Sixteen-word titles aside, a nanobody on a winged helix-turn-helix domain

A phenylalanine is the only aromatic residue in this binding site, set among charged and polar side chains on helices and adjoining loops. The target is a winged helix-turn-helix domain-containing protein from Streptosporangium, and the binder is a 115-residue nanobody. All structures and binding effects here are computed, not measured.

Target: MMVEKTGRPAYLQIVDELRGQIRAGSLQPGAALPSTAQLCERFDVSASVVKAAISVLRTEGLVVGQQGKGVFVRQAPAEPSEPVAPEMASEILEQLTQMRHSLKQMGDRLSALEAAVFEERG

Starting binder: QVQLQESGGGLVQPGGSLRLSCAASGSVSRIVSTGWYRQPPGKQREWVATIYRKGEIVYADSVKGRFAISRDNAKNTVYLQMNDLKPEDTAVYYCNAMMRGGSSWGQGTQVTVSS

Computed backbone of the complex, before any changes:
Amino acid sequence: MMVEKTGRPAYLQIVDELRGQIRAGSLQPGAALPSTAQLCERFDVSASVVKAAISVLRTEGLVVGQQGKGVFVRQAPAEPSEPVAPEMASEILEQLTQMRHSLKQMGDRLSALEAAVFEERG
Amino acid sequence: QVQLQESGGGLVQPGGSLRLSCAASGSVSRIVSTGWYRQPPGKQREWVATIYRKGEIVYADSVKGRFAISRDNAKNTVYLQMNDLKPEDTAVYYCNAMMRGGSSWGQGTQVTVSS
Repeated sequence: MMVEKTGRPAYLQIVDELRGQIRAGSLQPGAALPSTAQLCERFDVSASVVKAAISVLRTEGLVVGQQGKGVFVRQAPAEPSEPVAPEMASEILEQLTQMRHSLKQMGDRLSALEAAVFEERG
Repeated sequence: QVQLQESGGGLVQPGGSLRLSCAASGSVSRIVSTGWYRQPPGKQREWVATIYRKGEIVYADSVKGRFAISRDNAKNTVYLQMNDLKPEDTAVYYCNAMMRGGSSWGQGTQVTVSS
């Protein structure tokens, strides 16, 4: 049986599932991810596929490696865990959202500029 | 290839229950996990629960204790029992079957929790 028409590589599907588990709290901040061997068994894939999925999650800032101890869900400063005040919390969240958006836009613009320079005149 | 058909959605009062079914056909022996996702109105699709081929089950925190996923291998069907339903559970519910090299989605079934 072939699944070529679905087109989505297995490692990205694993990324989608683990990202969902992190966002939904099943994998809590600071918790260890299952080991590479456990993920290979869970998803019935090779270690290289699992490592590719973990690399994507690390690039997205969702997980971090600890030397000799494995991969952990990033213990990032969360959204305010207790509202300071509804109005103040809303303003802080808006500012954080704008900062994230600006950083993403700068990265996207750099990538698009590099592609445009090489592809249009290359 | 695997085809998925969801059923069991509908309109229910808060506090009520529904059982969703995801019937799989085709090359079902290649499924490594079956998951439920939902898309609330105007929001991004979010993960709800997964059952893996070897029997492990994981749930989103927002549904733990209220929803139960189960599987009937003889019928190639995965169920999502939803109890103590709340208005925030209103969404189109999709099942997803993951296989090596790809996944399949059902067409979705609407669940509406309203007084």

Numbering runs sequentially along each chain, not by an antibody scheme. The phenylalanine is target Phe43. At the start, the binder's CDR1 and CDR2 sit against the target's Glu41 to Asp44 stretch, its CDR3 reaches toward target Gln13, and its framework covers target Gly20 to Ser26.

Round 1. The binder swaps are Ser27 to Tyr, Tyr59 to His, Gly101 to Leu and Gly102 to Ser. Ser27 has no steady contact, Tyr59 grazes target Ser26, and both glycines brush target Thr6 and Arg8. Compared with the starting design, the predicted outcome is a loss. No reliable pose emerges. Losing both glycines may restrict CDR3, but no single swap can be blamed.

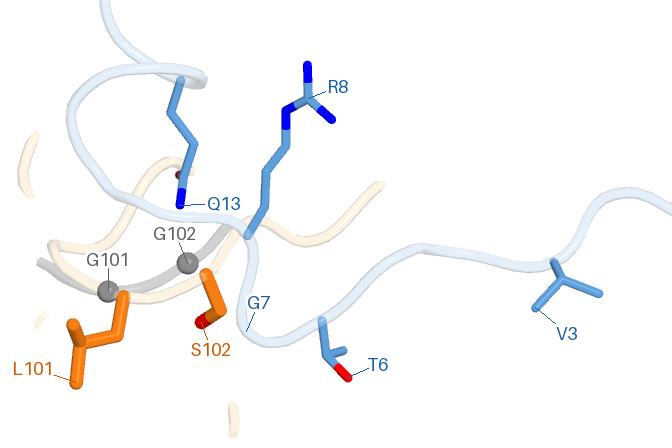
Gly101 to Leu and Gly102 to Ser near target Thr6, Arg8 and Gln13, with old side chains gray, new ones orange and target residues blue. Dashes in these pictures mark polar contacts in a single prediction; the text follows the consensus of the predictions, so the two can differ.

Round 2. The binder takes Ser27 to Gln, Arg30 to Tyr, Tyr52 to Met and Ser103 to Met. Ser27 and Arg30 hold no steady contacts, while Ser103 rests on target Gln13. Tyr52 hydrogen-bonds to target Gln21 and lies against Arg42 and Phe43. Versus the running best, this variant is predicted to be a much weaker binder. Its placement is uncertain. Tyr52 is the natural suspect, since methionine has neither its ring nor its hydroxyl.

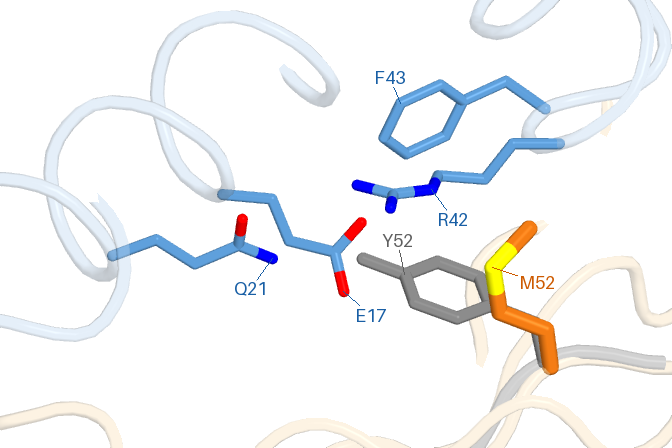
Tyr52 to Met, overlaid on the earlier pose, with target Glu17, Gln21, Arg42 and Phe43.

Round 3. Binder Val32 to Ile changes a CDR1 residue touching target Phe43 and Asp44. Placed in the running best, it leaves predicted binding about where it was. Ile32 keeps Phe43 but lets go of Asp44, and binder Trp47 and Met98 each lose some packing. Either branched hydrophobe seems to suit the ring, and the swap is not kept.

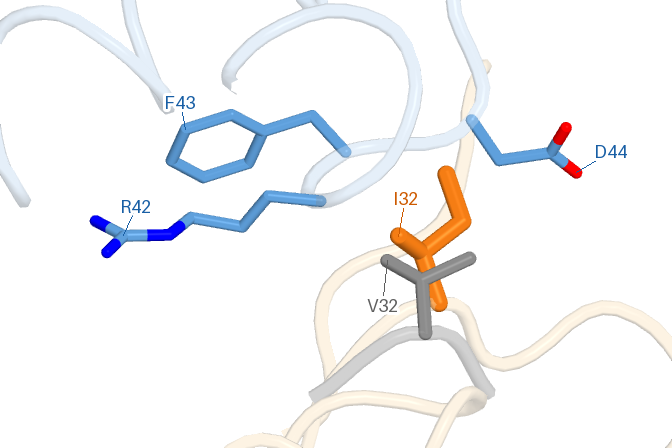
Val32 to Ile beside target Arg42, Phe43 and Asp44.

Round 4. The swaps are Ser27 to Asn and Met99 to Arg, at binder positions with no steady target contact. Carrying them, the binder forms a modelled interaction that roughly matches that of the running best. Asn27 stays clear and Arg99 only grazes target Gln13, which probably explains the indifference. The starting design stays.

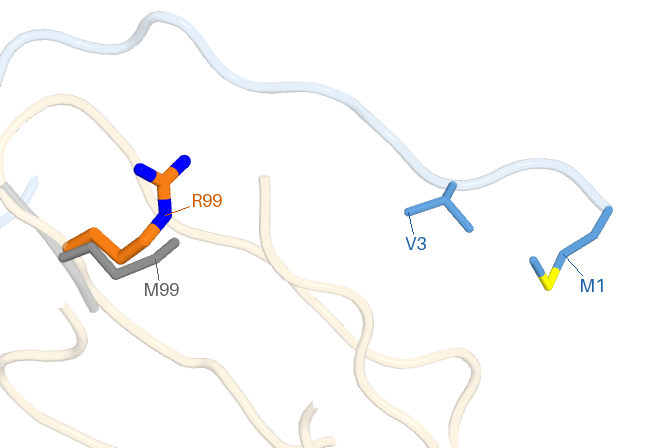
Met99 to Arg with target Met1 and Val3.

Round 5. Binder Val32 to Ile comes with Gly102 to His. Val32 touches target Phe43 and Asp44, and Gly102 skims Thr6, Arg8 and Gln13. Binding-wise, the variant is predicted to be greatly improved, and it becomes the running best. Ile32 again sits on Phe43. His102 leans on target Thr6, and the backbones of binder His102 and Met99 hydrogen-bond to target Gln13. Binder Ser33 replaces Thr50 as a partner for target Glu17, and the Tyr59 backbone bonds to target Ser26. Since Ile32 alone changes little, His102 likely drives the gain, perhaps by settling CDR3 against Gln13, though the two swaps could cooperate.

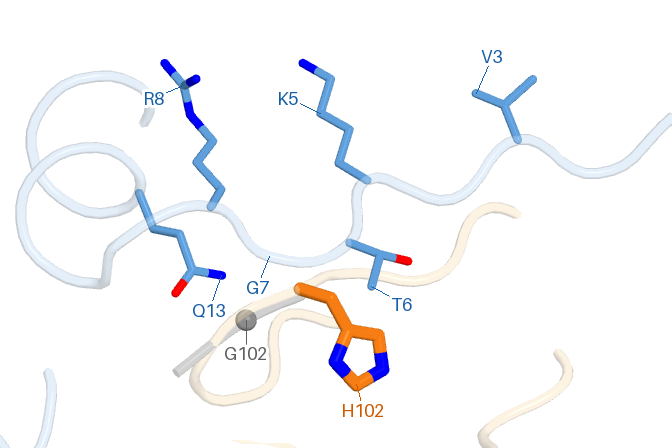
Gly102 to His among target Lys5, Thr6, Arg8 and Gln13.

Round 6. The binder swaps are Val58 to Leu and Met98 to Ile. Val58 lightly touches target Gln21, Ser26 and Arg42, while Met98 lies across Gln13, Glu17 and Phe43. Against the running best, the computed outcome is a loss. The pose shifts and Ile98 no longer reaches Glu17. Some new contacts form, but binder Ser33, Met99 and Gly101 lose their hydrogen bonds to target Glu17, Gln13 and Arg8, respectively. A branched side chain may fit less well than flexible methionine, although Leu58 could contribute.

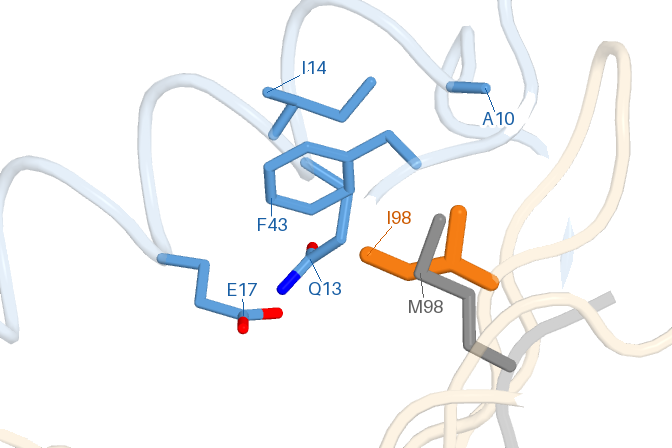
Met98 to Ile with target Gln13, Glu17 and Phe43.

Round 7. The binder takes Ser33 to His, Tyr52 to Glu, Arg100 to Lys and His102 to Ser. Ser33 and Tyr52 both hydrogen-bond to target Glu17, with Tyr52 also holding Gln21, Arg42 and Phe43. Arg100 forms a salt bridge with target Asp44, and His102 engages Thr6 and Gln13. This variant is expected to bind far more weakly than the running best. The model cannot place it with confidence. Glu52 would put a negative charge beside target Glu17, but too many contacts change at once to isolate a cause.

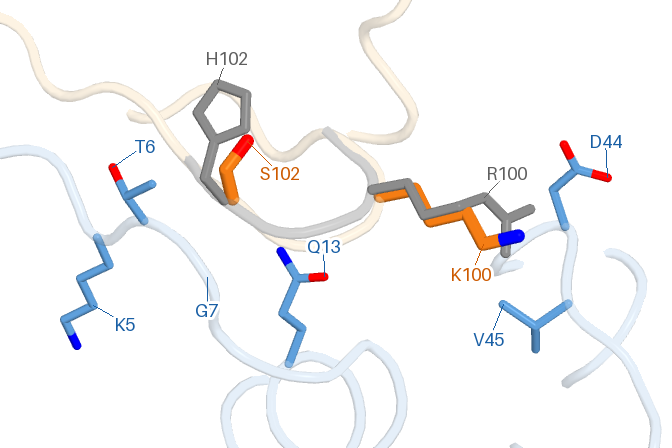
Arg100 to Lys and His102 to Ser, overlaid on the earlier pose, with target Thr6, Gln13 and Asp44.

Round 8. Binder Arg100 to Trp replaces a residue that pairs with the charge of target Asp44 and hydrogen-bonds to its backbone. The swap shifts predicted binding favorably and joins the running best. Trp100 spreads over target Ala10, Gln13, Ile14, Phe43 and Val45, while binder Gly101 loses its backbone bond to target Arg8. Covering this mostly nonpolar patch is apparently worth more than the salt bridge, whose benefit competing water may limit.

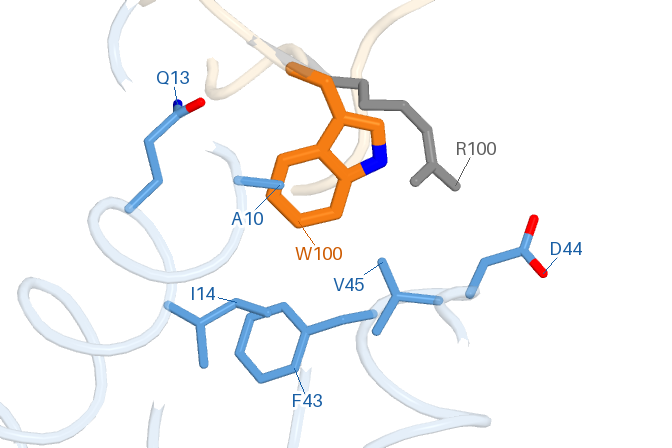
Arg100 to Trp with target Ala10, Gln13, Ile14, Phe43, Asp44 and Val45.

Round 9. Binder Ile57 to Lys alters a CDR2 position with no steady target contact. The modelled interaction is about as strong as that of the running best. Lys57 finds no partner either, presumably because it faces away from the target, and it is not kept.

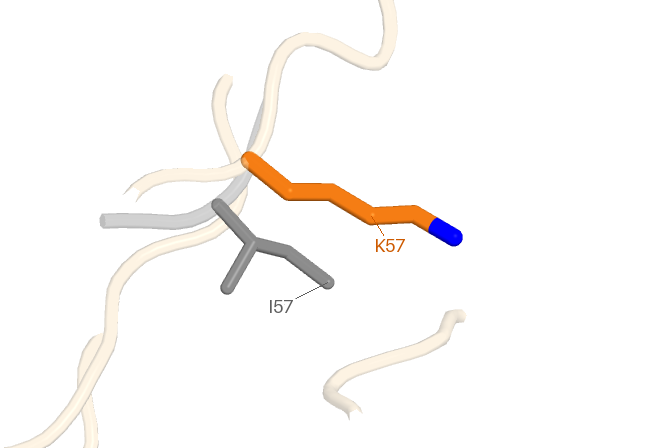
Ile57 to Lys, with no target residue close enough to draw.

Round 10. The binder swaps are Tyr52 to Ile and Ser103 to Asn. Tyr52 bonds to target Glu17 and Gln21 and rests on Arg42 and Phe43, while Ser103 now just brushes Glu4 and Lys5. Predicted binding is badly impaired. The nanobody docks differently, with Ile52 on target Ala52, Ser55 and Val56, and Asn103 making no steady contact. This suggests that the original pose depends on the tyrosine.

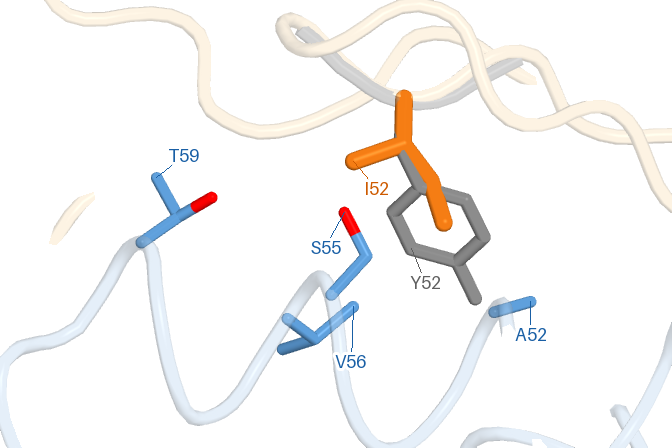
Tyr52 to Ile, with the two binders overlaid, near target Ala52, Ser55 and Val56.

Round 11. Binder Ser33 to Thr accompanies Tyr52 to Phe. Both old residues hydrogen-bond to target Glu17, and Tyr52 also bonds to Gln21 while packing against Arg42 and Phe43. The predicted outcome, relative to the running best, is a large loss. Phe52 keeps the packing but has no hydroxyl for either bond, and Thr33 loses steady contact. Binder Thr50 picks up Glu17 again, evidently without compensating. The ring alone seems insufficient, though Thr33 may share the blame.

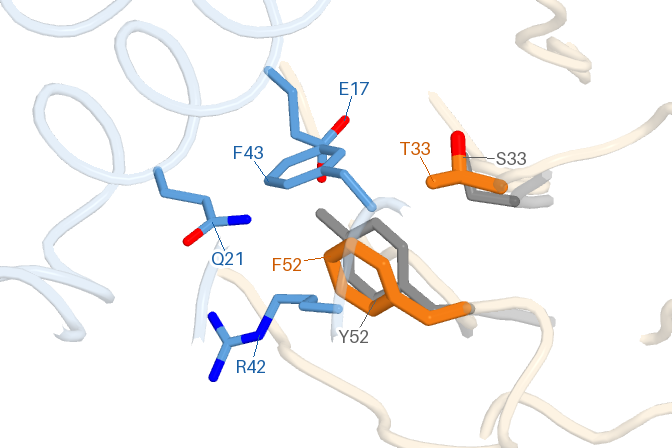
Tyr52 to Phe and Ser33 to Thr with target Glu17, Gln21, Arg42 and Phe43.

Round 12. Binder Tyr52 to Arg is tested alone, at the position linking target Glu17, Gln21, Arg42 and Phe43. Versus the running best, the variant is predicted to be a far weaker binder. No dependable pose results. Arginine could in principle pair with Glu17, but it lacks the aromatic ring and would bring positive charge near target Arg42. This is the cleanest evidence that the tyrosine itself matters.

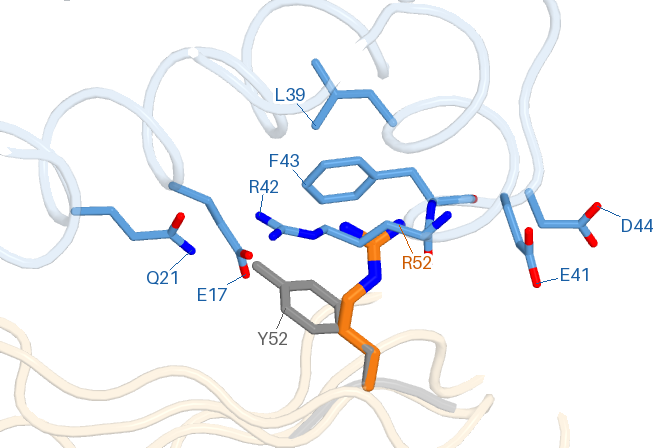
Tyr52 to Arg, overlaid on the earlier pose, with target Glu17, Gln21, Arg42 and Phe43.

Round 13. The binder takes Trp100 to Arg and Ser103 to Gln. Trp100 covers the patch around target Ile14, Phe43 and Val45, and Ser103 skims Glu4 and Lys5. Placed in the running best, the pair shifts computed binding unfavorably. Arg100 only grazes target Gln13, Asp44 and Val45, without restoring the salt bridge, and Gln103 makes just glancing contacts. Lost nonpolar coverage is the likely cost, consistent with round 8.

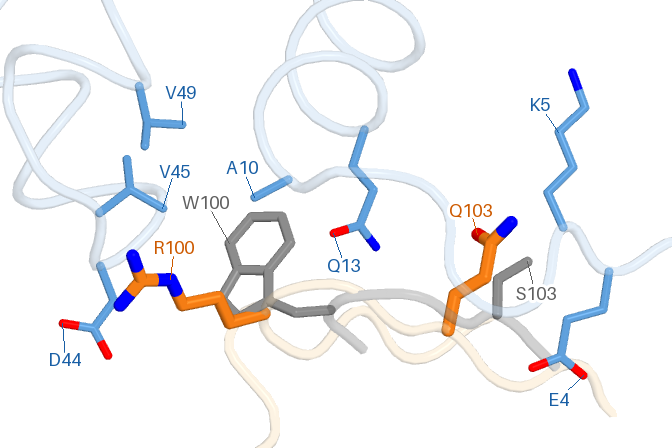
Trp100 to Arg and Ser103 to Gln near target Glu4, Lys5, Gln13, Asp44 and Val45.

Round 14. The binder swaps are Glu56 to Asp, Met99 to Thr, Trp100 to Ile and Ser103 to Tyr. Glu56 forms a salt bridge with target Arg42, and the Met99 backbone bonds to Gln13. Trp100 covers the nonpolar patch, while Ser103 hardly reaches the target. The modelled interaction is stronger than that of the running best, so all four swaps carry forward. In a shifted pose, Asp56 keeps the salt bridge and also packs against Arg42, and Thr99 keeps the backbone bond. Tyr103 lies on target Gln13 and hydrogen-bonds to Asp16, and binder Gly101 regains target Arg8. Ile100 touches the patch only lightly, so the other contacts may make up for the tryptophan, but no swap can be credited individually.

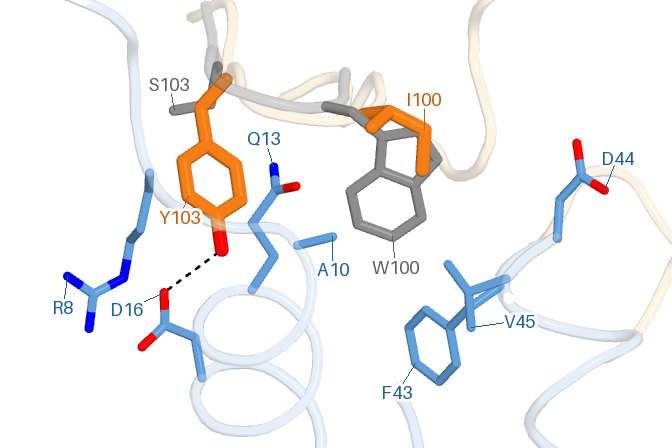
Trp100 to Ile and Ser103 to Tyr with target Ala10, Gln13, Asp16, Phe43 and Val45.

Round 15. Binder Lys54 to Asn comes with Asp56 to Trp. Lys54 rests on target Glu41, and Asp56 pairs with Arg42. The variant's predicted binding is severely impaired. Asn54 only brushes Glu41 and Arg42, while Trp56 lies against target Gln38 and Arg42 with no salt bridge. Both swaps remove a charge opposite to its target neighbor's, and added bulk seems a poor substitute.

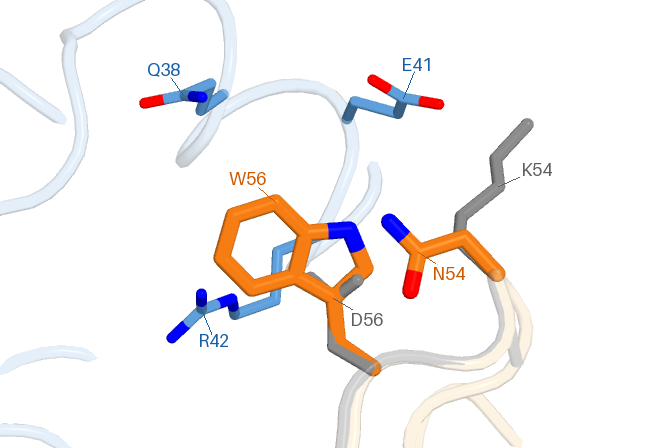
Asp56 to Trp and Lys54 to Asn, with the two binders overlaid, beside target Gln38, Glu41 and Arg42.

Round 16. Binder Met98 to Tyr changes the residue nestled against target Gln13, Glu17 and Phe43. Compared with the running best, the computed outcome is a heavy loss. The pose becomes unreliable. Together with round 6, this suggests a space that suits a slim, flexible side chain better than a bulky or branched one.

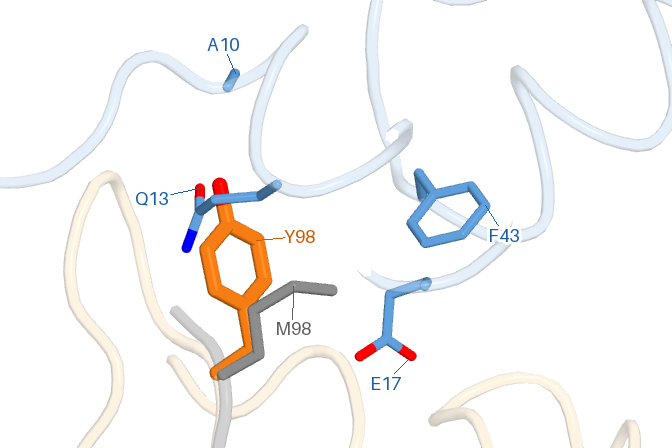
Met98 to Tyr, overlaid on the earlier pose, with target Ala10, Gln13, Glu17 and Phe43.

The overall best is the round 14 design, which has a confidently modelled interface and is predicted to bind far better than the start. It carries Val32 to Ile, Glu56 to Asp, Met99 to Thr, Arg100 to Ile, Gly102 to His and Ser103 to Tyr.

Final binder: QVQLQESGGGLVQPGGSLRLSCAASGSVSRIISTGWYRQPPGKQREWVATIYRKGDIVYADSVKGRFAISRDNAKNTVYLQMNDLKPEDTAVYYCNAMTIGHYSWGQGTQVTVSS

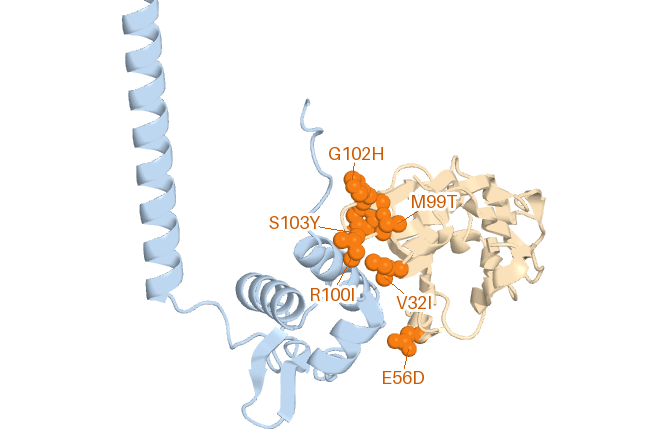
The final complex, with the target pale blue, the binder pale orange and side chains that differ from the start as orange spheres.

So what does this target want? The predictions favor surrounding target Phe43 with binder Tyr52, Met98 and a valine or isoleucine at 32. Tyr52 supplies both a ring and a hydroxyl for target Glu17 and Gln21, and every variant replacing it fares far worse. The favored designs also match the nearby charges, with binder Lys54 by target Glu41, an acid at 56 by Arg42, and Arg53 by Asp44, although Arg53 is never varied. Framework Trp47 and Asp61, also untested, hold the target around Ala24.

In CDR3, the predictions favor backbone hydrogen bonds to target Gln13, histidine at 102 and a nonpolar residue over arginine at 100. Tyrosine at 103, reaching target Asp16, belongs to the best combination. They argue against replacing Tyr52, putting a ring or probably a branch at 98, and stripping the charges from 54 and 56 together. The swaps tried at binder positions 27 and 57, which make no steady contact, offer no predicted gain.